# Substitutions in a minibinder against a CMP/dCMP-type deaminase domain-containing protein

The target is a CMP/dCMP-type deaminase domain-containing protein.

Target sequence: MDSPESQDHKTSMQHALELAKKSPPKPTNFRVGAILVRLEDGHISAEGYTLELPGNTHAEECCLLKLAEEHSTTEEGLEAVMKSPHALYTTVEPCFKRLSGKLPCVERVLRQRSWIKKVYVGVLEPETFVGKNPGRQLLEEGGVEVHYVPGFEEEILAVAAAGHTS

Starting minibinder: MKKLTEDEIIELLFKEYNYNPEPFKKVFKEYLKERGINLEEMTLKEAEKAFIDFLLAYGFDEETYEYMKELDKLLQ

In silico complex, binder last:
């Protein structure tokens, strides 16, 4: 039997995966789900999924924008109001770069590092070849721990890519 | 058995996902070099996973696709 802490991470990742399934399948987007969980008590402070909000939004982005609106502030203003440490659970790693030039989700998370202390991912890019994943390295250097939740990779990828090969 | 070149594998991956803009393939080649990934030394299933990893790391979405299409037009 898994430890209680291990079961909590798997429960949270399952929740994120169920959110990913709400994202409309499209050939130009991955279906990703994310939640922000308060470490103190496990309260889910925000939920999000790809394209939940207008403007070609990513799951992590939706979490942060909705939380900011709930607190009557901007995304940039969240650091002033979020006092309790949180973990981000996301089905895949936050992107470190957006080729369109838009703000990548790694940077969005780093801007909230005073309160987002941990990121749990269900799919992890391998580092077995030559270089380290730049996004993961940036998060770790900024004091945001990155953790892998095993057991979900196959289902996460099937959900994420469902609209790509129709 | 016919052995595919890196370029032939890239063409298959981009066609499978209906992604055609040439600048996009250039960025993927740079990614492969930076990660030390040799598509010719793996199965097509493994190459597909590497492609998905690339798309996820670079935040692939509709805006990215449209940007690459516009860039491709300008370079034509």
């Amino acid at each position: 039997m898994d430890s209680p802490e291990s079961q909590d991470h798997k429960t949270s990742m399952q929740h994120a995966l169920e959110l990913a399934k709400k994202s409309p399948p499209k050939p130009t987007n991955f279906r990703v789900g994310a939640i922000l969980v308060r470490l103190e008590d496990g309260h889910i402070s925000a939920e999000g999924y790809t394209l939940e909000l207008p403007g070609n939004t990513h799951a992590e982005e939706c979490c942060l924008l909705k939380l900011a609106e709930e607190h009557s502030t901007t995304e940039e203003g969240l650091e002033a109001v979020m006092k309790s440490p949180h973990a981000l659970y996301t089905t895949v790693e936050p992107c470190f770069k957006r080729l369109s030039g838009k703000l990548p989700c790694v940077e969005r998370v780093l801007r909230q590092r005073s309160w987002i202390k941990k990121v749990y991912v269900g799919v992890l890019e391998p580092e077995t070849f030559v270089g380290k994943n730049p996004g993961r390295q940036l998060l770790e250097e900024g004091g945001v721990e990155v953790h892998y939740v095993p057991g979900f990779e196959e289902e996460i990828l099937a959900v994420a890519a469902a609209g790509h090969t129709s | 058995m016919k052995k595919l070149t890196e370029d032939e594998i890239i063409e298959l991956l981009f066609k499978e996902y209906n992604y055609n803009p040439e600048p996009f393939k250039k960025v993927f080649k740079e990614y492969l070099k930076e990660r030390g990934i040799n598509l010719e030394e793996m199965t097509l299933k493994e190459a597909e996973k590497a492609f998905i990893d690339f798309l996820l790391a670079y935040g692939f979405d509709e805006e990215t696709y449209e940007y690459m299409k516009e860039l491709d037009k300008l370079l034509q």

All structures and binding outcomes here are predicted from models of the complex, and none is measured.

## Helix 3 and the loop that follows it

The first mutant, L55N/A57M/D61Q, is strongly disfavored by the calculation. In the parent sequence, binder L55 lies against target F30, and A57 touches target F96 and shares a backbone hydrogen bond with it. Binder D61 hydrogen-bonds to target N56 and H58 and forms a salt bridge with R98. The mutant cannot be placed reliably, so its contacts are unknown. Polarity beside F30, bulk beside F96 or the lost charge could each be responsible.

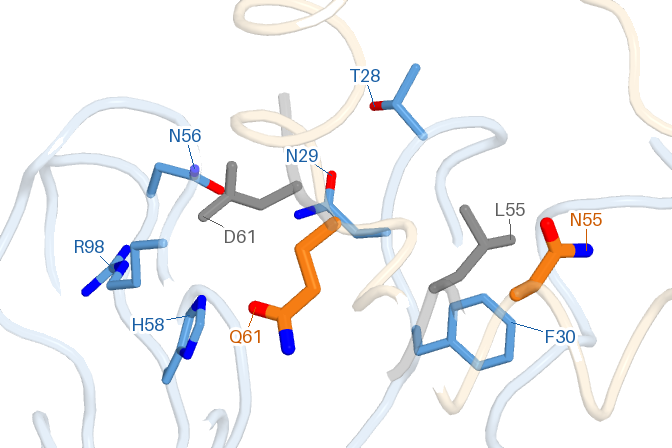
Binder substitutions D61Q and L55N near target F30, N56, H58 and R98, with old side chains gray, new ones orange and target residues blue. These views use one predicted model apiece and draw its polar contacts as dashes; the text counts only contacts that most of the models share.

L12I/L56M/Y67L is predicted to destabilize the complex. Binder residue 12 makes no lasting contact in either form, and M56 reaches target F30 and V92 as the leucine does. But where Y67 rests on target L99 and S100, L67 only grazes L99. Despite some new contacts, binder V27, A57 and F60 lose their packing on target L99, F96 and F30, respectively, suggesting a looser fit overall.

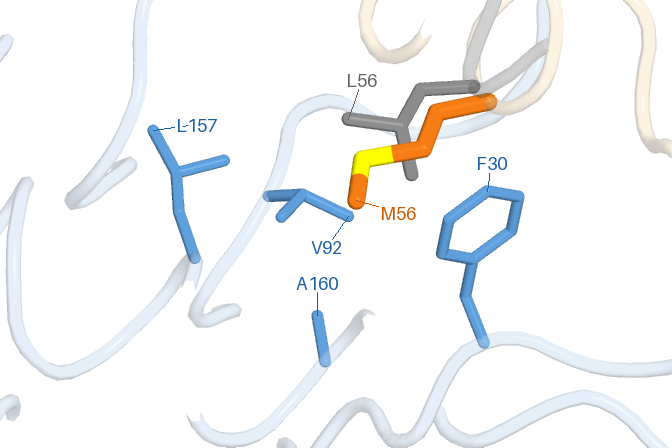
Binder L56M beside target F30, V92, L157 and A160.

With Y31L/L56V/E62R, the modelled interface deteriorates sharply, and no dependable binding arrangement emerges. Leucine cannot make the hydrogen bond from binder Y31 to target E125, and valine may be too short to span target F30 and V92. Binder E62 bonds to target T28 through its backbone, so any harm from arginine is harder to explain.

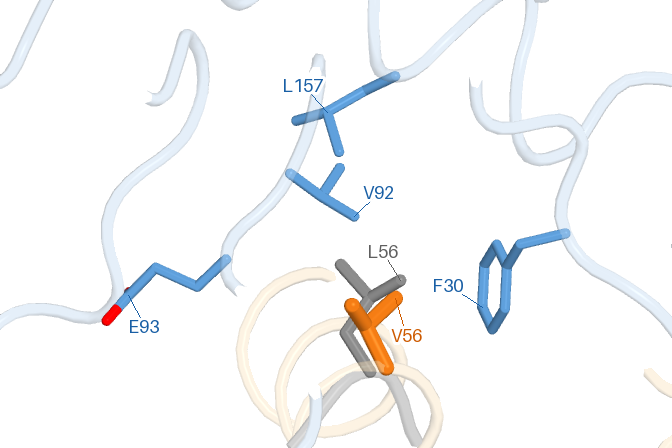
Binder L56V, overlaid on the parent's pose, near target F30, V92 and L157.

Y19H/R35V/G59W is much less likely to bind, by the model. In the parent, binder Y19 hydrogen-bonds to the backbone of target P27, R35 pairs with target E125, and G59 makes a backbone hydrogen bond with target K97. The mutant's position is uncertain. Valine cannot keep the salt bridge, and tryptophan probably crowds a loop that approaches the target closely.

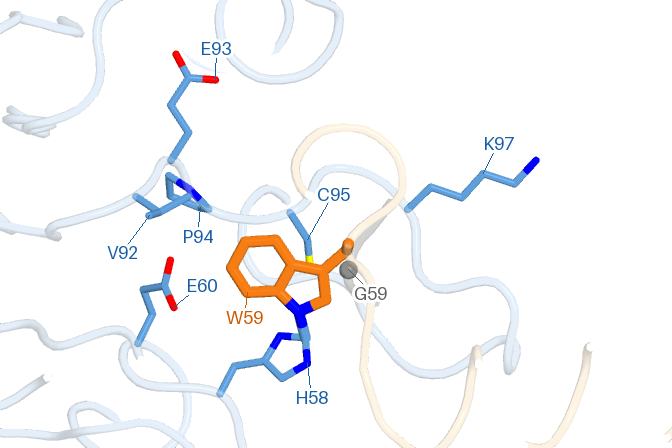
Binder G59W near target H58, V92, C95 and K97.

## Contacts near the target's C-terminus and K102

Y19I/I52L/E63D is favored by the calculation. Binder I19 gives up the tyrosine's bond to target P27 and lies against H164, while neighboring Y17 and N18 gain hydrogen bonds to that histidine and Y17 reaches A161. Binder L52 keeps target F30 and adds L157. The shorter D63 retains the hydrogen bond to target N56 and the salt bridge to K102, and now nestles against that lysine too. Any of these could help, and all three substitutions enter the parent sequence.

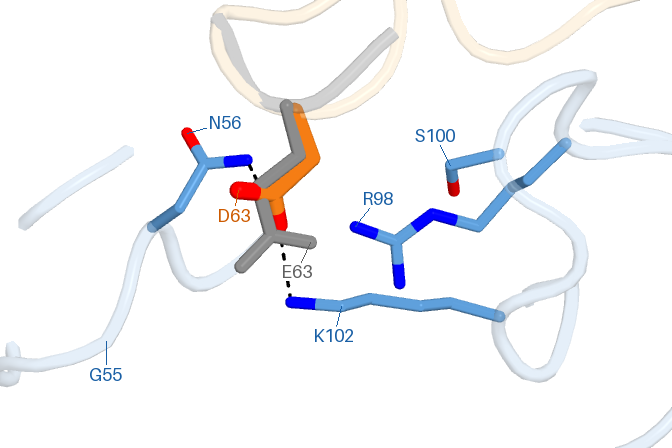
Binder E63D among target N56, R98, S100 and K102.

L56V/D61Q/Y67D is predicted to destabilize the complex severely, leaving no trustworthy pose. It shortens the binder side chain touching target F30 and V92, removes the charge facing target R98, and puts a carboxylate where a ring meets target L99. L56V and D61Q have each appeared in another strongly disfavored mutant, which makes them suspects, though neither is tested alone.

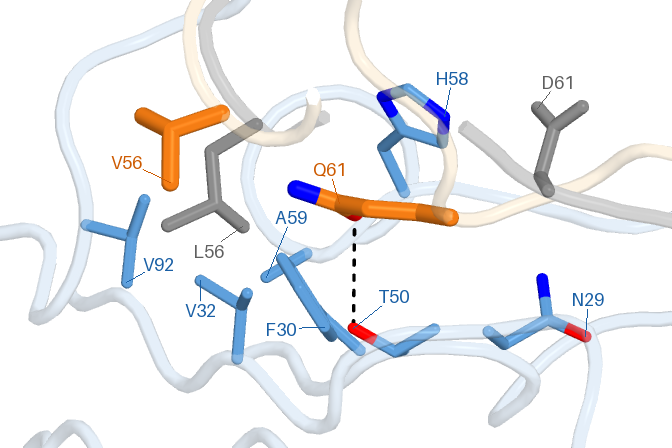
Binder D61Q and L56V near target N29, F30, H58 and V92.

The modelled interface deteriorates with I19Y/L52I/A57G, which restores two starting residues. Binder Y19 now hydrogen-bonds to target H164, but I52 loses target L157, and Y17 loses its packing on A161 and T165 and its bond to H164. Binder G57 keeps the backbone bonds to target F96 and K97, and new contacts form at target F129 and V130. The result fits a preference for I19 and L52, although glycine could also weaken helix 3.

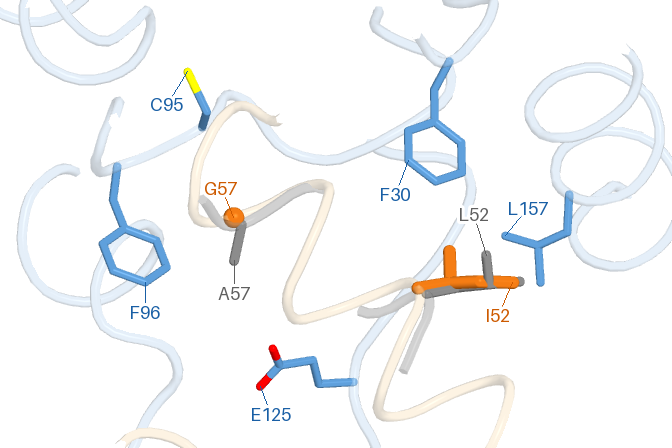
Binder A57G and L52I near target F30, F96 and L157.

## The aromatic residues around the central loop

The calculation heavily disfavors A57W/F60V/D63S and finds no convincing placement for it. Binder A57 sits where the backbone bonds to target F96 and K97, probably with little room for tryptophan. Valine is unlikely to cover target T28, F30 and H164 as binder F60 does, and serine lacks the charge that pairs D63 with target K102.

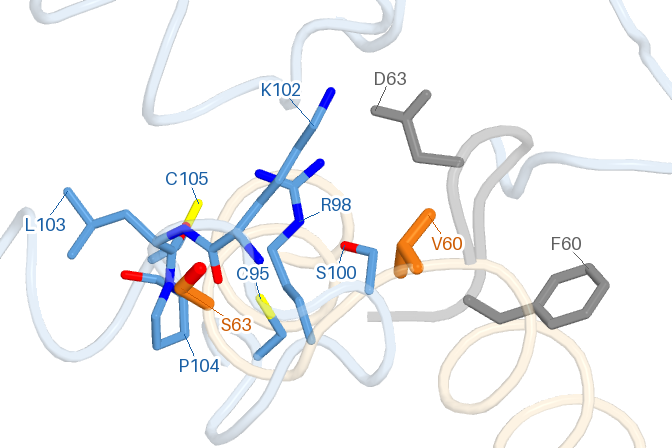
Binder D63S and F60V, overlaid on the parent's pose, with target R98, S100 and K102.

By the model, I37Q/Y58E/F60Y is far less likely to bind. Binder I37 has no persistent contact in this parent, whereas Y58 leans on target K97 and L99, and F60 on T28, F30 and H164. Glutamate removes a broad packing surface, and tyrosine at 60 might bury a hydroxyl without a partner. With the pose unresolved, both remain guesses.

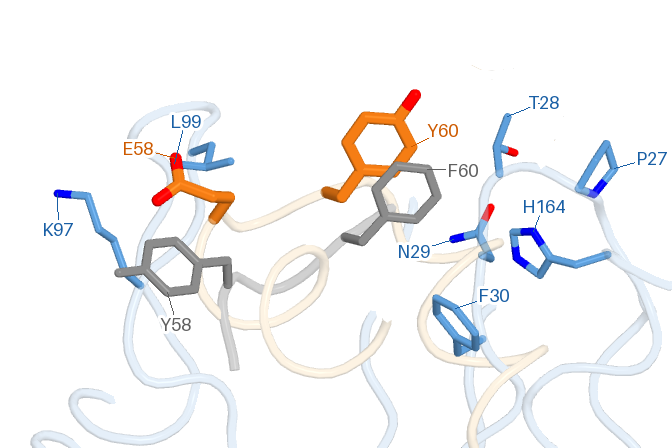
Binder F60Y and Y58E, overlaid on the parent's pose, near target T28, F30, K97, L99 and H164.

N18R/F60H/Y65W brings a large deterioration of the modelled interface, and its geometry cannot be trusted. In the parent, binder N18 bonds to the backbone of target H164, and Y65 rests on target T28. Both replacements are bulkier, while histidine puts a smaller, more polar ring where F60 meets target F30. Keeping a ring at 60 and 65 is not enough in this combination.

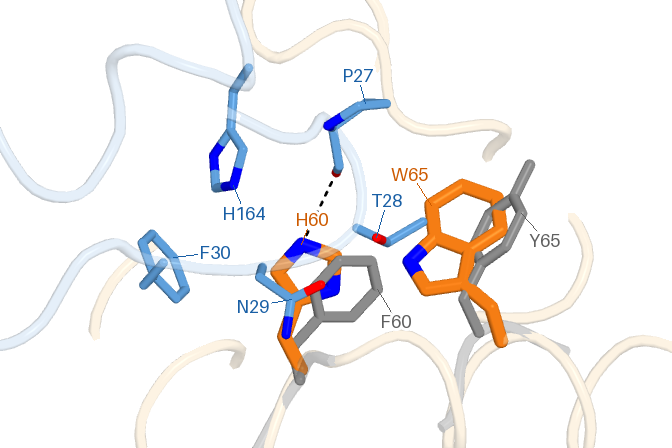
Binder F60H and Y65W near target P27, T28, F30 and H164.

## The edge near target E125 and F129

E16K/K29R/D53I is predicted to stabilize the complex. Binder residue 16 only brushes the target's C-terminus before and after, and residue 29 stays off the interface. Binder D53 lies against target E125, acid beside acid; isoleucine keeps that contact and adds V123. Binder R35 and I37 gain target F129, and R35 bonds to V130, although N18 and I19 lose contacts with H164 and Y31 loses its bond to E125. Relief of charge repulsion is a plausible explanation, but it is not isolated. All three substitutions are carried forward.

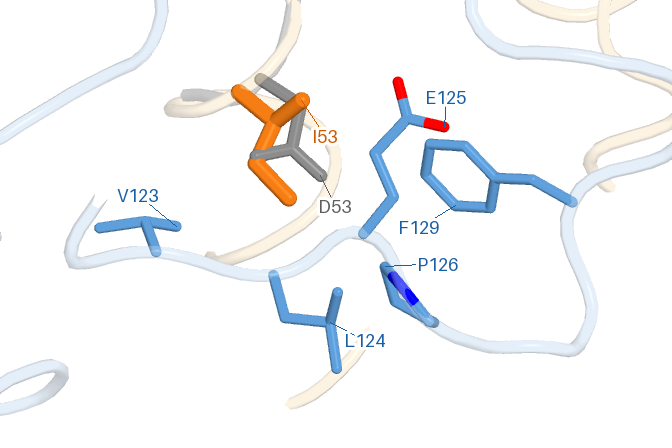
Binder D53I beside target V123, E125 and F129.

## The faces toward target F30, T28 and N56

L55H/Y58D/F60I is strongly disfavored by the calculation. Binder H55 still touches target F30, as the leucine does. Binder D58 gains a salt bridge to target K97 but gives up the tyrosine's packing on F96 and L99. Binder I60 merely skims target T28, F30 and L99, where the phenylalanine sits firmly on T28, F30 and H164. Binder M68 also leaves target L99. The new ion pair apparently cannot repay so much lost nonpolar contact.

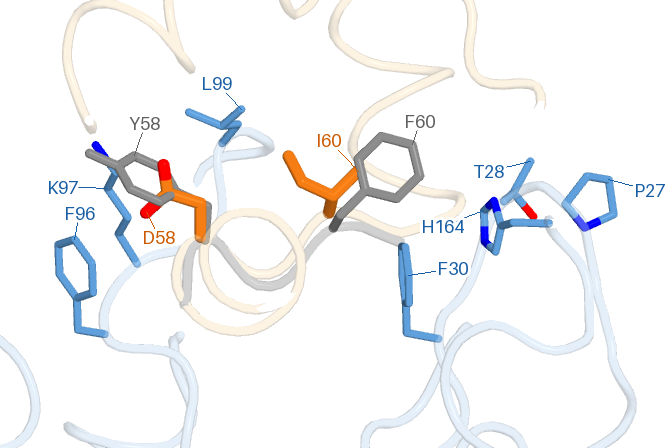
Binder Y58D and F60I near target T28, F30, F96, K97 and L99.

The model rates Y31F/E62T/D63N less likely to bind. Binder residue 31 is marginal in either form. Binder T62 keeps the backbone bond to target T28 and trades packing for hydrogen bonds to T28 and N29. Binder N63 still bonds to target N56 but cannot form the salt bridge with K102. That lost charge may matter, as may binder F60 slipping from target T28 and H164.

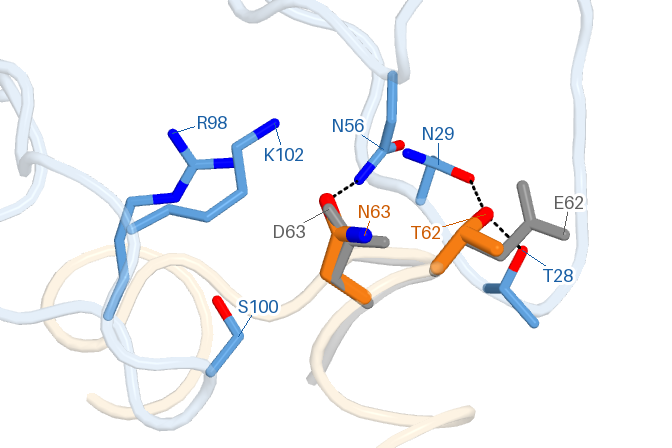
Binder D63N and E62T near target T28, N29, N56 and K102.

With K26I/I53L/L55M, the modelled interface improves. Binder residue 26 has no regular target partner before or after. Binder L53 stays against target E125 and exchanges V123 for F129, M55 keeps the leucine's contact with target F30, and F60 adds target N29. Leucine and methionine are both nonpolar and well suited to a helix, so a better fit is plausible, but the small contact changes do not single out a cause. This becomes the parent sequence.

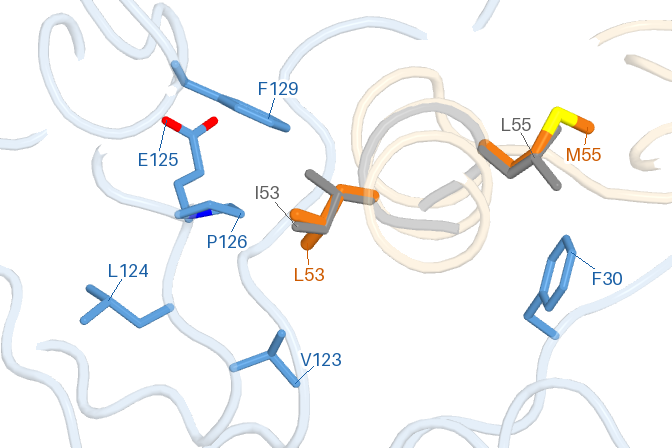
Binder I53L and L55M near target F30, V123, E125 and F129.

D61Y/E62M/D63F is predicted to destabilize the complex greatly. The parent's D61 and D63 both hydrogen-bond to target N56 and pair with R98 and K102, respectively, while E62 lies along target T28. The mutant has no reliable pose. It replaces this acidic stretch with bulky, uncharged side chains, which probably suit the basic patch poorly.

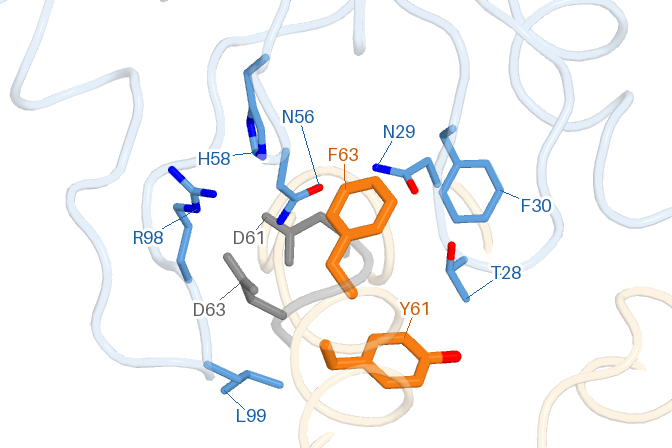
Binder D61Y and D63F, overlaid on the parent's pose, near target N56, H58 and R98.

## The whole interface

The best design carries E16K/Y19I/K26I/K29R/I52L/D53L/L55M/E63D. The calculation favors it by a wide margin over the start and models its interface with confidence.

Final sequence: MKKLTEDEIIELLFKKYNINPEPFKIVFREYLKERGINLEEMTLKEAEKAFLLFMLAYGFDEDTYEYMKELDKLLQ

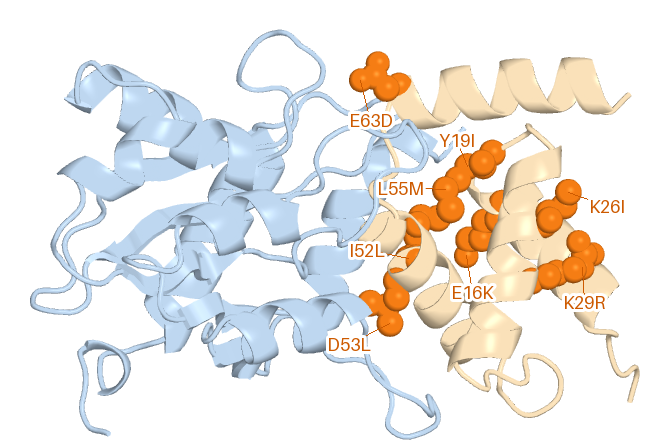
The final complex, with the target pale blue, the binder pale orange and side chains that differ from the start as orange spheres.

Since substitutions always come in groups, preferences at single positions are inferences. The predictions favor a nonpolar cluster around target F30: leucine at binder 52 and 56, methionine or leucine at 55, and phenylalanine at 60. Every mutant replacing L56 or F60 is disfavored, even with similar side chains, as are those with polar residues at 55.

Along target F96 to L99, the models favor small A57 and G59, whose backbones bond to the target, with Y58 between them and V27, T64 and M68 around target L99. Bulk at 57 or 59 and acids at 58 are best avoided. Target N56, H58, R98 and K102 appear to want short acids, D61 and D63; every mutant removing either charge fares worse.

At the edges, the predictions favor leucine or isoleucine over an acid at binder 53, beside target E125. They also favor keeping R35 against target E125 and F129, K49 paired with E153, Y17 and I19 against H164, and E62 and Y65 along T28.